# A nanobody against aldoketomutase, substitution by substitution

The binder covers a patch of an aldoketomutase from the Terrabacteria group where helices, strands and connecting loops meet. This surface mixes acidic side chains, nonpolar groups and exposed backbone.

Target sequence: MSFKMIHENYNVSDLDKSIKFYNDALDLHEVRRKTTDDFIIAYLSNDSSDFELELTWLKEHPQAYDLGECEFHLAFKADDYKAAHKKHEEMGCICFENPEMGIYFIEDPDGYWLEILP

Starting nanobody (VHH) sequence: QVQLQESGGGLVQAGGSLKLSCTASGLTFSDTPTGWFRQIARKKREFVASINYRTGYTNYLDSVKGRFIISRDDAKNTLYLQMNSLKPEDTAVYYCAATDKSYFNRKEEDVAYWGQGTQVTVSS

A model of the two together, with the target as the first chain:
């Protein structure tokens, strides 16, 4: 018996803005969507993994989310780390760098941290 | 109504320093993506520096990195640009800028609010 990691969810205040960010910054695209009267869930991925990033918009929570201490992140391996860094620098989304470890983080529109590794 | 007002420009000898200030009404630097652009004569305005309003991470144009320092004072709602080791090629009109997008990127087209600009002239 085994378990497979299949998705991570982020609640977001502006779904279209978040989808655009993940498309522009990380080459993720919407692969499916669930829509109800009360919420929308967009599932993002790319061709490199079965894993999905789930973006949830709640009709009754239109304001920004308090992420607390925000001591969590989702990591992405970049096939061209130098080009990725320059792209994210020009977008203005880099929020932290650790040159000693050779990594940096970008921040999505709601403040969720994404780690970028070579 | 958003208004941005720069100050602190002037004439300075090469190797000198200036500190620019930007005050704002109608927005708060601690919750808005902001930064500085400059315009060298007859050219598009070019990105100079930005500061991430959530984390304080700073981003700089390569040619000013190590010489310019962006900062802010949240109590005074004021954005600063400390310019050290000034060179004649830094001569420009410097603009305080803010965007209504999620990030202060390097495209002048994405700026929503501009200040009036302050002239910095560096003589050799």
């Amino acid at each position: 018996m085994s378990f497979k990691m299949i998705h991570e969810n982020y609640n977001v205040s502006d779904l279209d803005k978040s989808i655009k960010f993940y498309n522009d910054a990380l080459d993720l695209h919407e692969v499916r969507r669930k829509t109800t009267d009360d919420f929308i869930i967009a599932y993002l991925s790319n061709d490199s993994s079965d894993f999905e990033l789930e973006l949830t918009w709640l009709k009754e929570h239109p304001q920004a989310y308090d992420l607390g201490e925000c001591e969590f992140h989702l990591a992405f391996k970049a096939d061209d780390y130098k080009a990725a860094h320059k792209k994210h620098e020009e977008m203005g989304c880099i929020c932290f760098e650790n040159p000693e470890m050779g990594i940096y983080f970008i921040e999505d529109p709601d403040g969720y941290w994404l780690e970028i590794l070579p | 109504q958003v208004q941005l007002q720069e100050s602190g420009g002037g004439l300075v000898q090469a190797g000198g320093s200036l500190k620019l200030s930007c005050t704002a009404s109608g927005l708060t630097f601690s919750d808005t993506p902001t930064g500085w652009f400059r315009q060298i004569a007859r050219k598009k305005r070019e990105f100079v520096a930005s500061i991430n309003y959530r984390t304080g991470y700073t981003n700089y144009l390569d040619s000013v990195k190590g010489r310019f320092i962006i900062s802010r004072d949240d109590a005074k709602n004021t954005l600063y640009l400390q310019m050290n080791s000034l060179k004649p090629e830094d001569t420009a009109v410097y603009y305080c800028a803010a965007t209504d997008k999620s990030y202060f990127n390097r495209k002048e087209e994405d700026v929503a609010y501009w200040g009036q600009g302050t002239q910095v002239t560096v003589s050799s």

All structures and effects described here are predictions, with no binding measurements behind them. Numbering runs sequentially along each chain, without an antibody scheme. Each round alters the best design so far and is compared with it.

## Round 1: R54H

In the binder's CDR2, R54 forms a salt bridge with target E107, rests against G111 and hydrogen-bonds to the P109 backbone. R54H is strongly disfavored by the calculation and is dropped. No reliable pose emerges, probably because histidine is too short and too rarely charged to replace arginine.

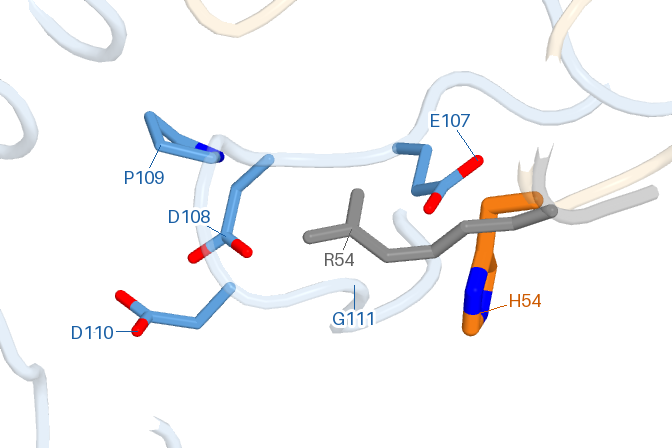
R54H overlaid on the earlier pose near target E107, P109 and G111, with the old side chain gray, the new one orange and target residues blue. In every panel, a dashed line is a polar contact in that particular model; the description keeps to bonds found in a majority of the models.

## Round 2: T34V, K101Q, S102A

Binder T34 (CDR1) and K101 (CDR3) make no lasting target contact, while S102 lies against target P109. Predicted affinity increases, and all three substitutions are kept. A102 still meets that proline, and V34 and Q101 remain unengaged. Alanine may suit the nonpolar ring, but no substitution can be credited individually.

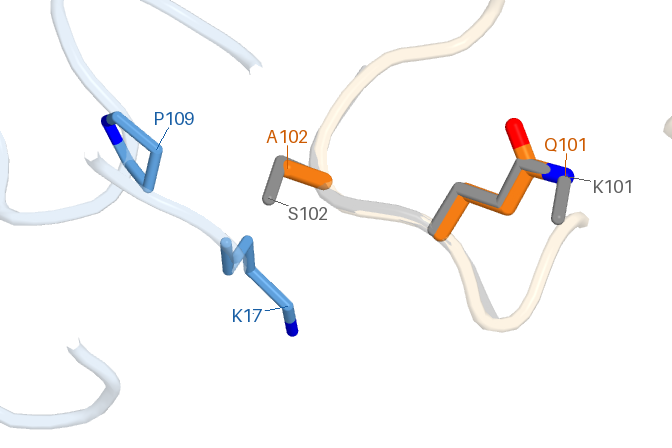
S102A and K101Q with target K17 and P109.

## Round 3: D31K

This substitution reverses a CDR1 charge that has no steady partner on the target. The variant is expected to be a weaker binder and is set aside. K31 finds no partner either, so contacts do not explain the loss.

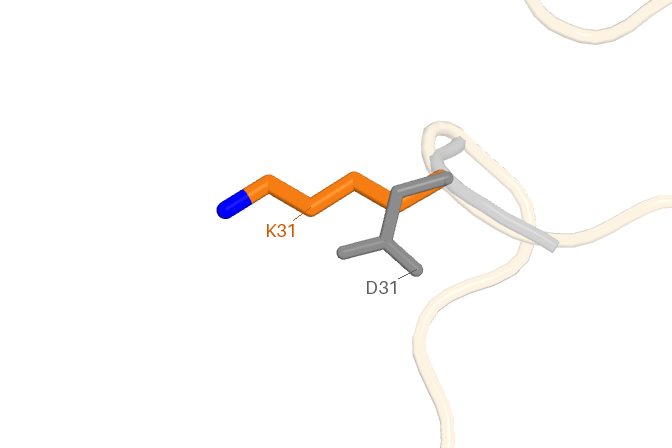
D31K, with no target residue close enough to draw.

## Round 4: T99S

Binder T99, in CDR3, has no persistent target contact. Predicted affinity is essentially unchanged, and threonine stays. S99 is also out of contact, and changes elsewhere may cancel: binder A102 gains a backbone hydrogen bond to target P109 while R54 loses one.

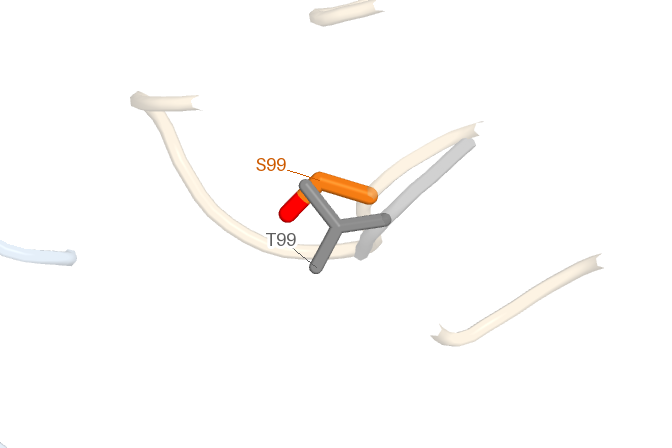
T99S, superimposed on the new pose, with no target residue in range.

## Round 5: Y103R

The binder's CDR3 residue Y103 nestles among target F21, G92, C93, D108 and P109, hydrogen-bonding to the backbone of E107 and D108. Arginine is expected to hurt badly and is discarded. The model cannot place this variant with confidence, suggesting that a flexible, charged chain substitutes poorly for a ring in this partly nonpolar niche.

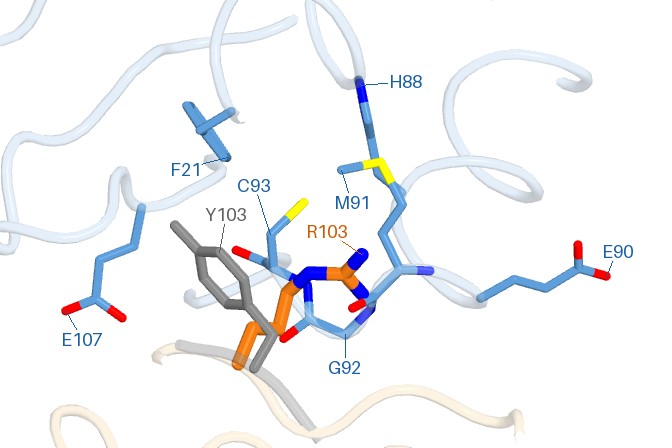
Y103R overlaid on the earlier pose near target F21, G92, C93 and E107.

## Round 6: Y57S

Binder Y57, in CDR2, lies along target I94, C95, F96 and E97 and hydrogen-bonds to E97. Predicted affinity decreases sharply, so tyrosine remains. No dependable pose is found. Serine retains a hydroxyl but presumably lacks both the reach and the broad packing surface.

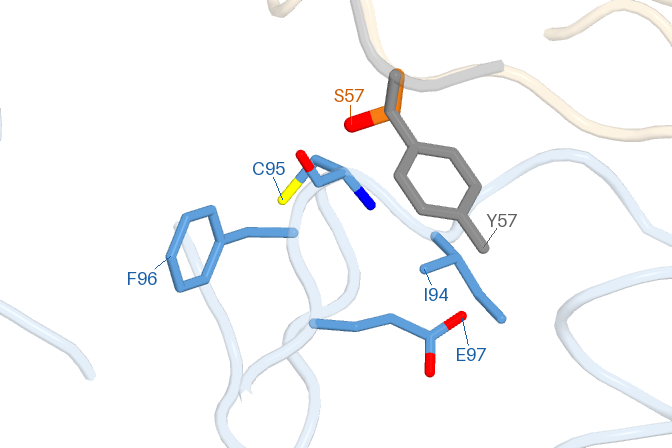
Y57S overlaid on the earlier pose beside target I94, C95, F96 and E97.

## Round 7: N105G

In CDR3, binder N105 leans on target M91. The calculation favors glycine, which joins the best design so far. G105 only grazes M91, but binder D62, in the framework, gains a salt bridge to target K86, and T55 meets target W113. Binder A102 also takes over the P109 backbone hydrogen bond from R54. Removing the side chain may let the nanobody settle differently.

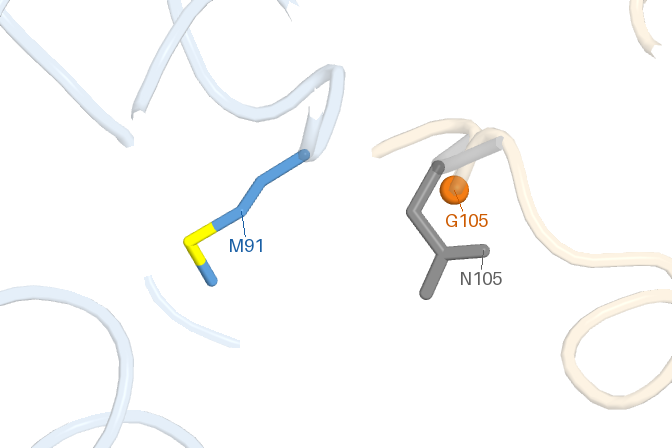
N105G, superimposed on the new pose, beside target M91.

## Round 8: Y57P, N59F, Y103E

Binder Y57 covers the target's I94–E97 stretch, N59 (CDR2) hydrogen-bonds to the target E89 backbone, and Y103 sits by target F21. The combination is expected to be a far weaker binder and is dropped. It has no trustworthy pose. Losing both rings is a plausible cause, though the individual effects cannot be separated.

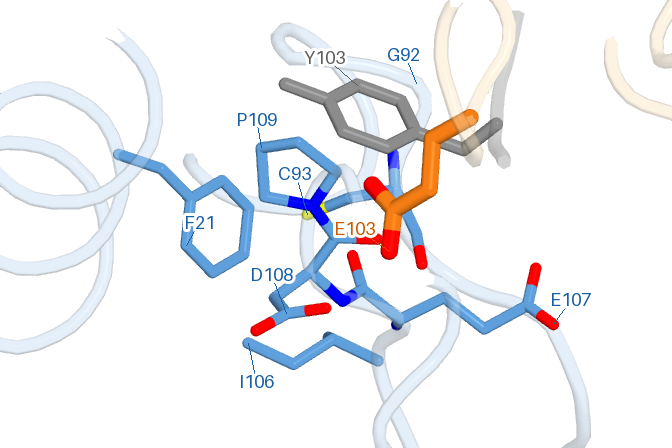
Y103E overlaid on the earlier pose near target F21, C93, D108 and P109.

## Round 9: R54S

Binder R54 now contacts the target through its salt bridge to E107. Serine is disfavored by the calculation, so arginine stays. S54 makes no stable contact, and binder R106 loses its packing on target M91 and G92. The missing charge pair probably contributes.

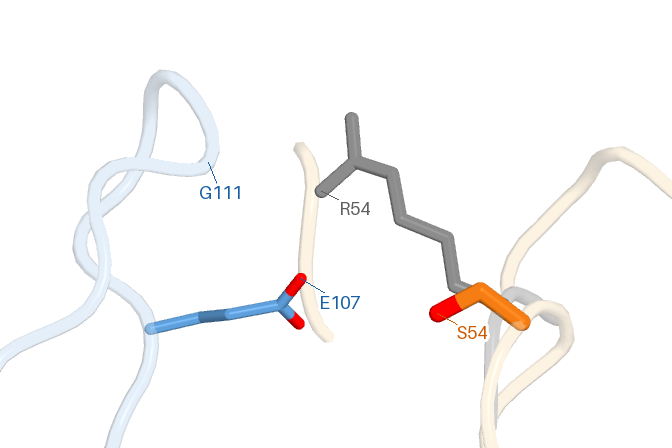
R54S with target E107 and G111.

## Round 10: N59K

Binder N59 donates a hydrogen bond to the backbone of target E89. With lysine, predicted affinity decreases steeply, and the variant is abandoned. No convincing pose forms. Although a glutamate is nearby, this site may need a compact amide more than a long, positive chain.

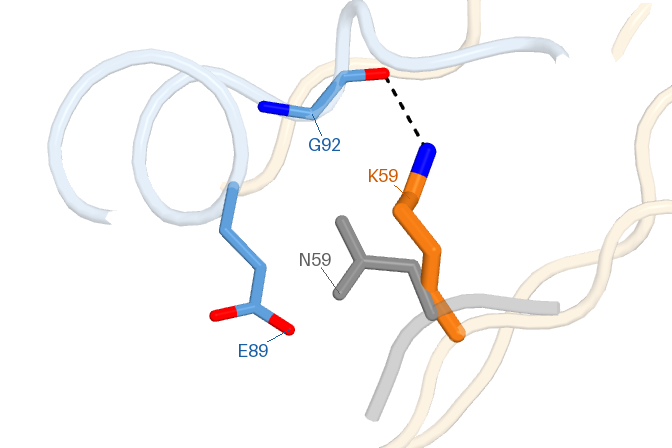
N59K with target E89 and G92.

## Round 11: Q101G

In the best design so far, binder Q101 rests on target P109. Glycine is expected to hurt greatly and is not kept. G101 loses that contact, binder A102 loses its backbone hydrogen bond to P109, and the salt bridge from binder D62 to target K86 disappears. Extra flexibility may unsettle CDR3 here.

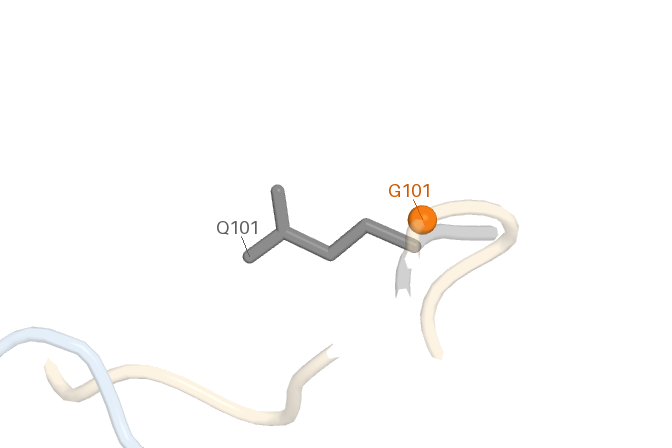
Q101G, superimposed on the new pose, with no target residue in range.

## Round 12: R54I

A branched hydrocarbon replaces the binder arginine that pairs with target E107. The calculation strongly disfavors it, and R54 is retained. As with serine, the position loses contact and binder R106 slips off target M91 and G92. Histidine, serine and isoleucine all lack arginine's long, charged reach, the likely common cause.

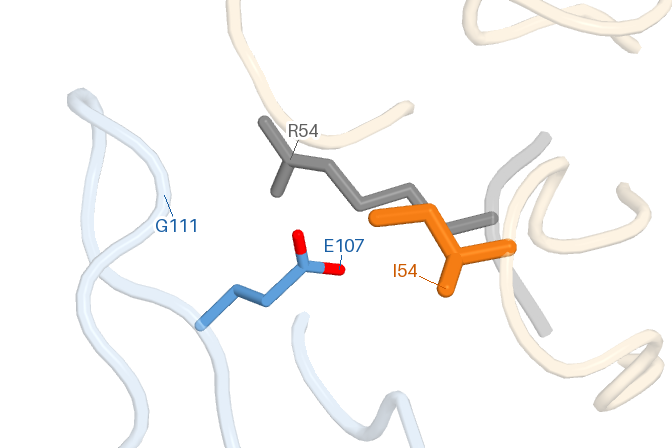
R54I with target E107 and G111.

## Round 13: T99S

Binder T99, still without steady target contact, is changed again, now with G105 present. This variant is expected to be a stronger binder and becomes the best design so far. S99 gains no contact, leaving the improvement unexplained. The contrast with round 4 may reflect the altered loop or variability in the calculation.

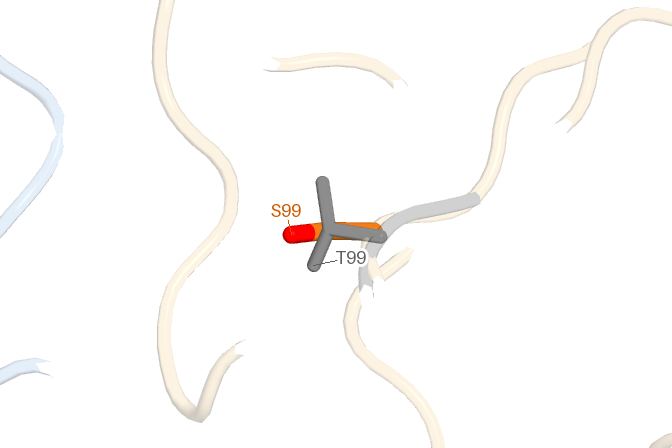
T99S, with no target residue close enough to draw.

## Round 14: R54T, T55V, Y103F

Binder R54 pairs with target E107, T55 (CDR2) hydrogen-bonds to the target C95 backbone and touches W113, and Y103 sits by target F21. Predicted affinity decreases greatly, and none is kept. No reliable pose results. A charge and two hydroxyls vanish together, so this does not show whether phenylalanine alone would be tolerated.

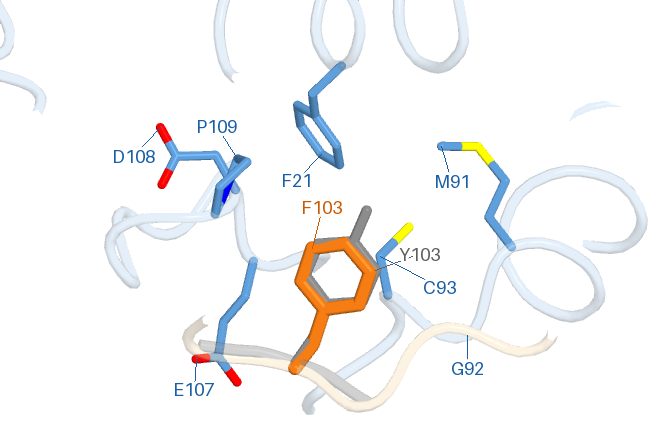
Y103F near target F21, C93, D108 and P109.

## Round 15: N52Q, T55R, G105D

In CDR2, binder N52 hydrogen-bonds to target E107 and T55 contacts target C95 and W113, while G105 brushes target M91. The set is heavily disfavored by the calculation and is discarded. Its placement is uncertain. Every new side chain is larger, so crowding is possible, but no single culprit can be named.

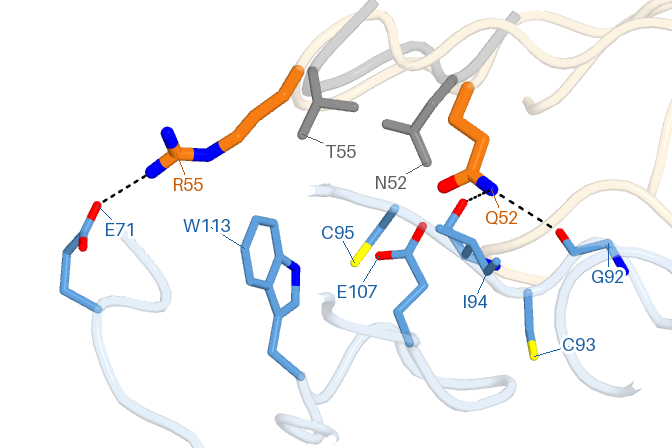
T55R and N52Q near target C95, E107 and W113.

## Round 16: N52P, Y57R, N59D

Binder N52, Y57 and N59 hydrogen-bond to target E107, E97 and the E89 backbone, respectively. Replacing them together is expected to hurt severely, and the variant is dropped. The nanobody shifts: R57 pairs with target E107, and Y53 moves onto target F21, C93 and D108. Binder R54 and T55 lose their contacts, and the new arrangement apparently does not compensate.

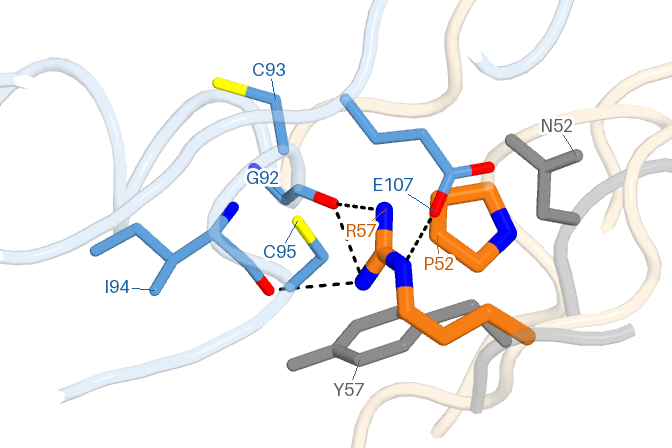
Y57R and N52P, superimposed on the new pose, near target G92, C93, I94, C95 and E107.

## Round 17: N52K

Here binder N52, the hydrogen-bond partner of target E107, is changed alone. Lysine gives a much weaker predicted binder and is not carried forward. Yet K52 forms a salt bridge with E107, so contacts alone do not explain the result. A second long cation beside binder R54 may be hard to accommodate.

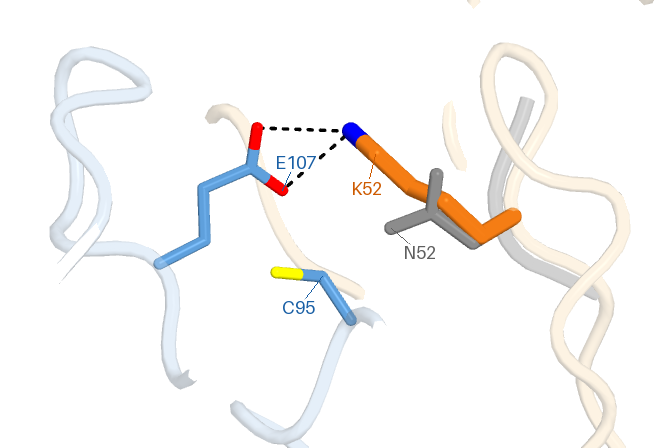
N52K with target C95 and E107.

## Round 18: T55S

Binder T55 hydrogen-bonds to the target C95 backbone and packs against W113. Predicted affinity decreases, so threonine stays. S55 touches C95 but loses both earlier interactions, and binder N52 releases target E107. Threonine's methyl group probably supplies packing and orients the hydroxyl.

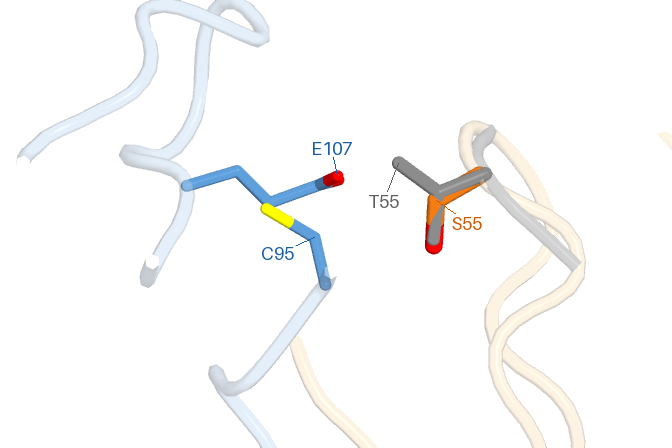
T55S, superimposed on the new pose, with target C95 and E107.

## What this target wants from a binder

The best design overall comes from round 13 and carries T34V, T99S, K101Q, S102A and N105G. It is expected to bind much more strongly than the start, although confidence in its modelled interface is moderate.

Final sequence: QVQLQESGGGLVQAGGSLKLSCTASGLTFSDTPVGWFRQIARKKREFVASINYRTGYTNYLDSVKGRFIISRDDAKNTLYLQMNSLKPEDTAVYYCAASDQAYFGRKEEDVAYWGQGTQVTVSS

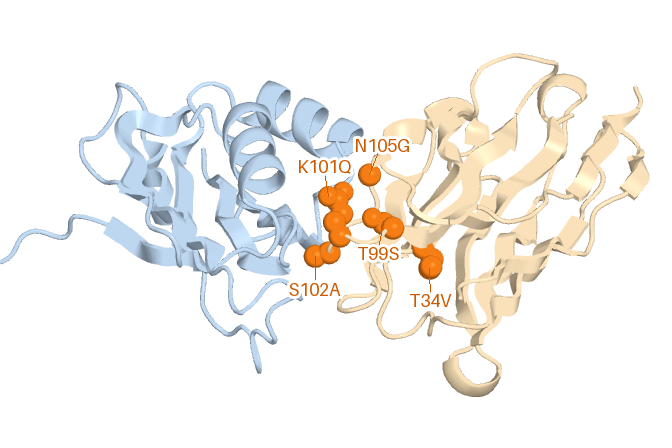
The final complex, with the target pale blue, the binder pale orange and side chains that differ from the start as orange spheres.

In CDR2, the predictions favor a compact amide at 52 and arginine at 54, both facing target E107. They also favor threonine at 55 against target C95 and W113, tyrosine at 57 along the target's I94–E97 stretch, and asparagine at 59 for the target E89 backbone.

In CDR3, they favor tyrosine at 103 beside target F21, glutamine over glycine at 101 against target P109, and glycine over asparagine at 105. Binder A102 also holds P109, though its substitution was never tested alone. Binder R106 lies along target E89–G92, while binder D62 and D100 pair with target K86 and K17; these positions were not varied.

The predictions argue against removing either tyrosine ring, neutralizing R54, or placing lysine at 52 or 59 merely because acids lie nearby. A side chain's fit appears to matter as much as its charge.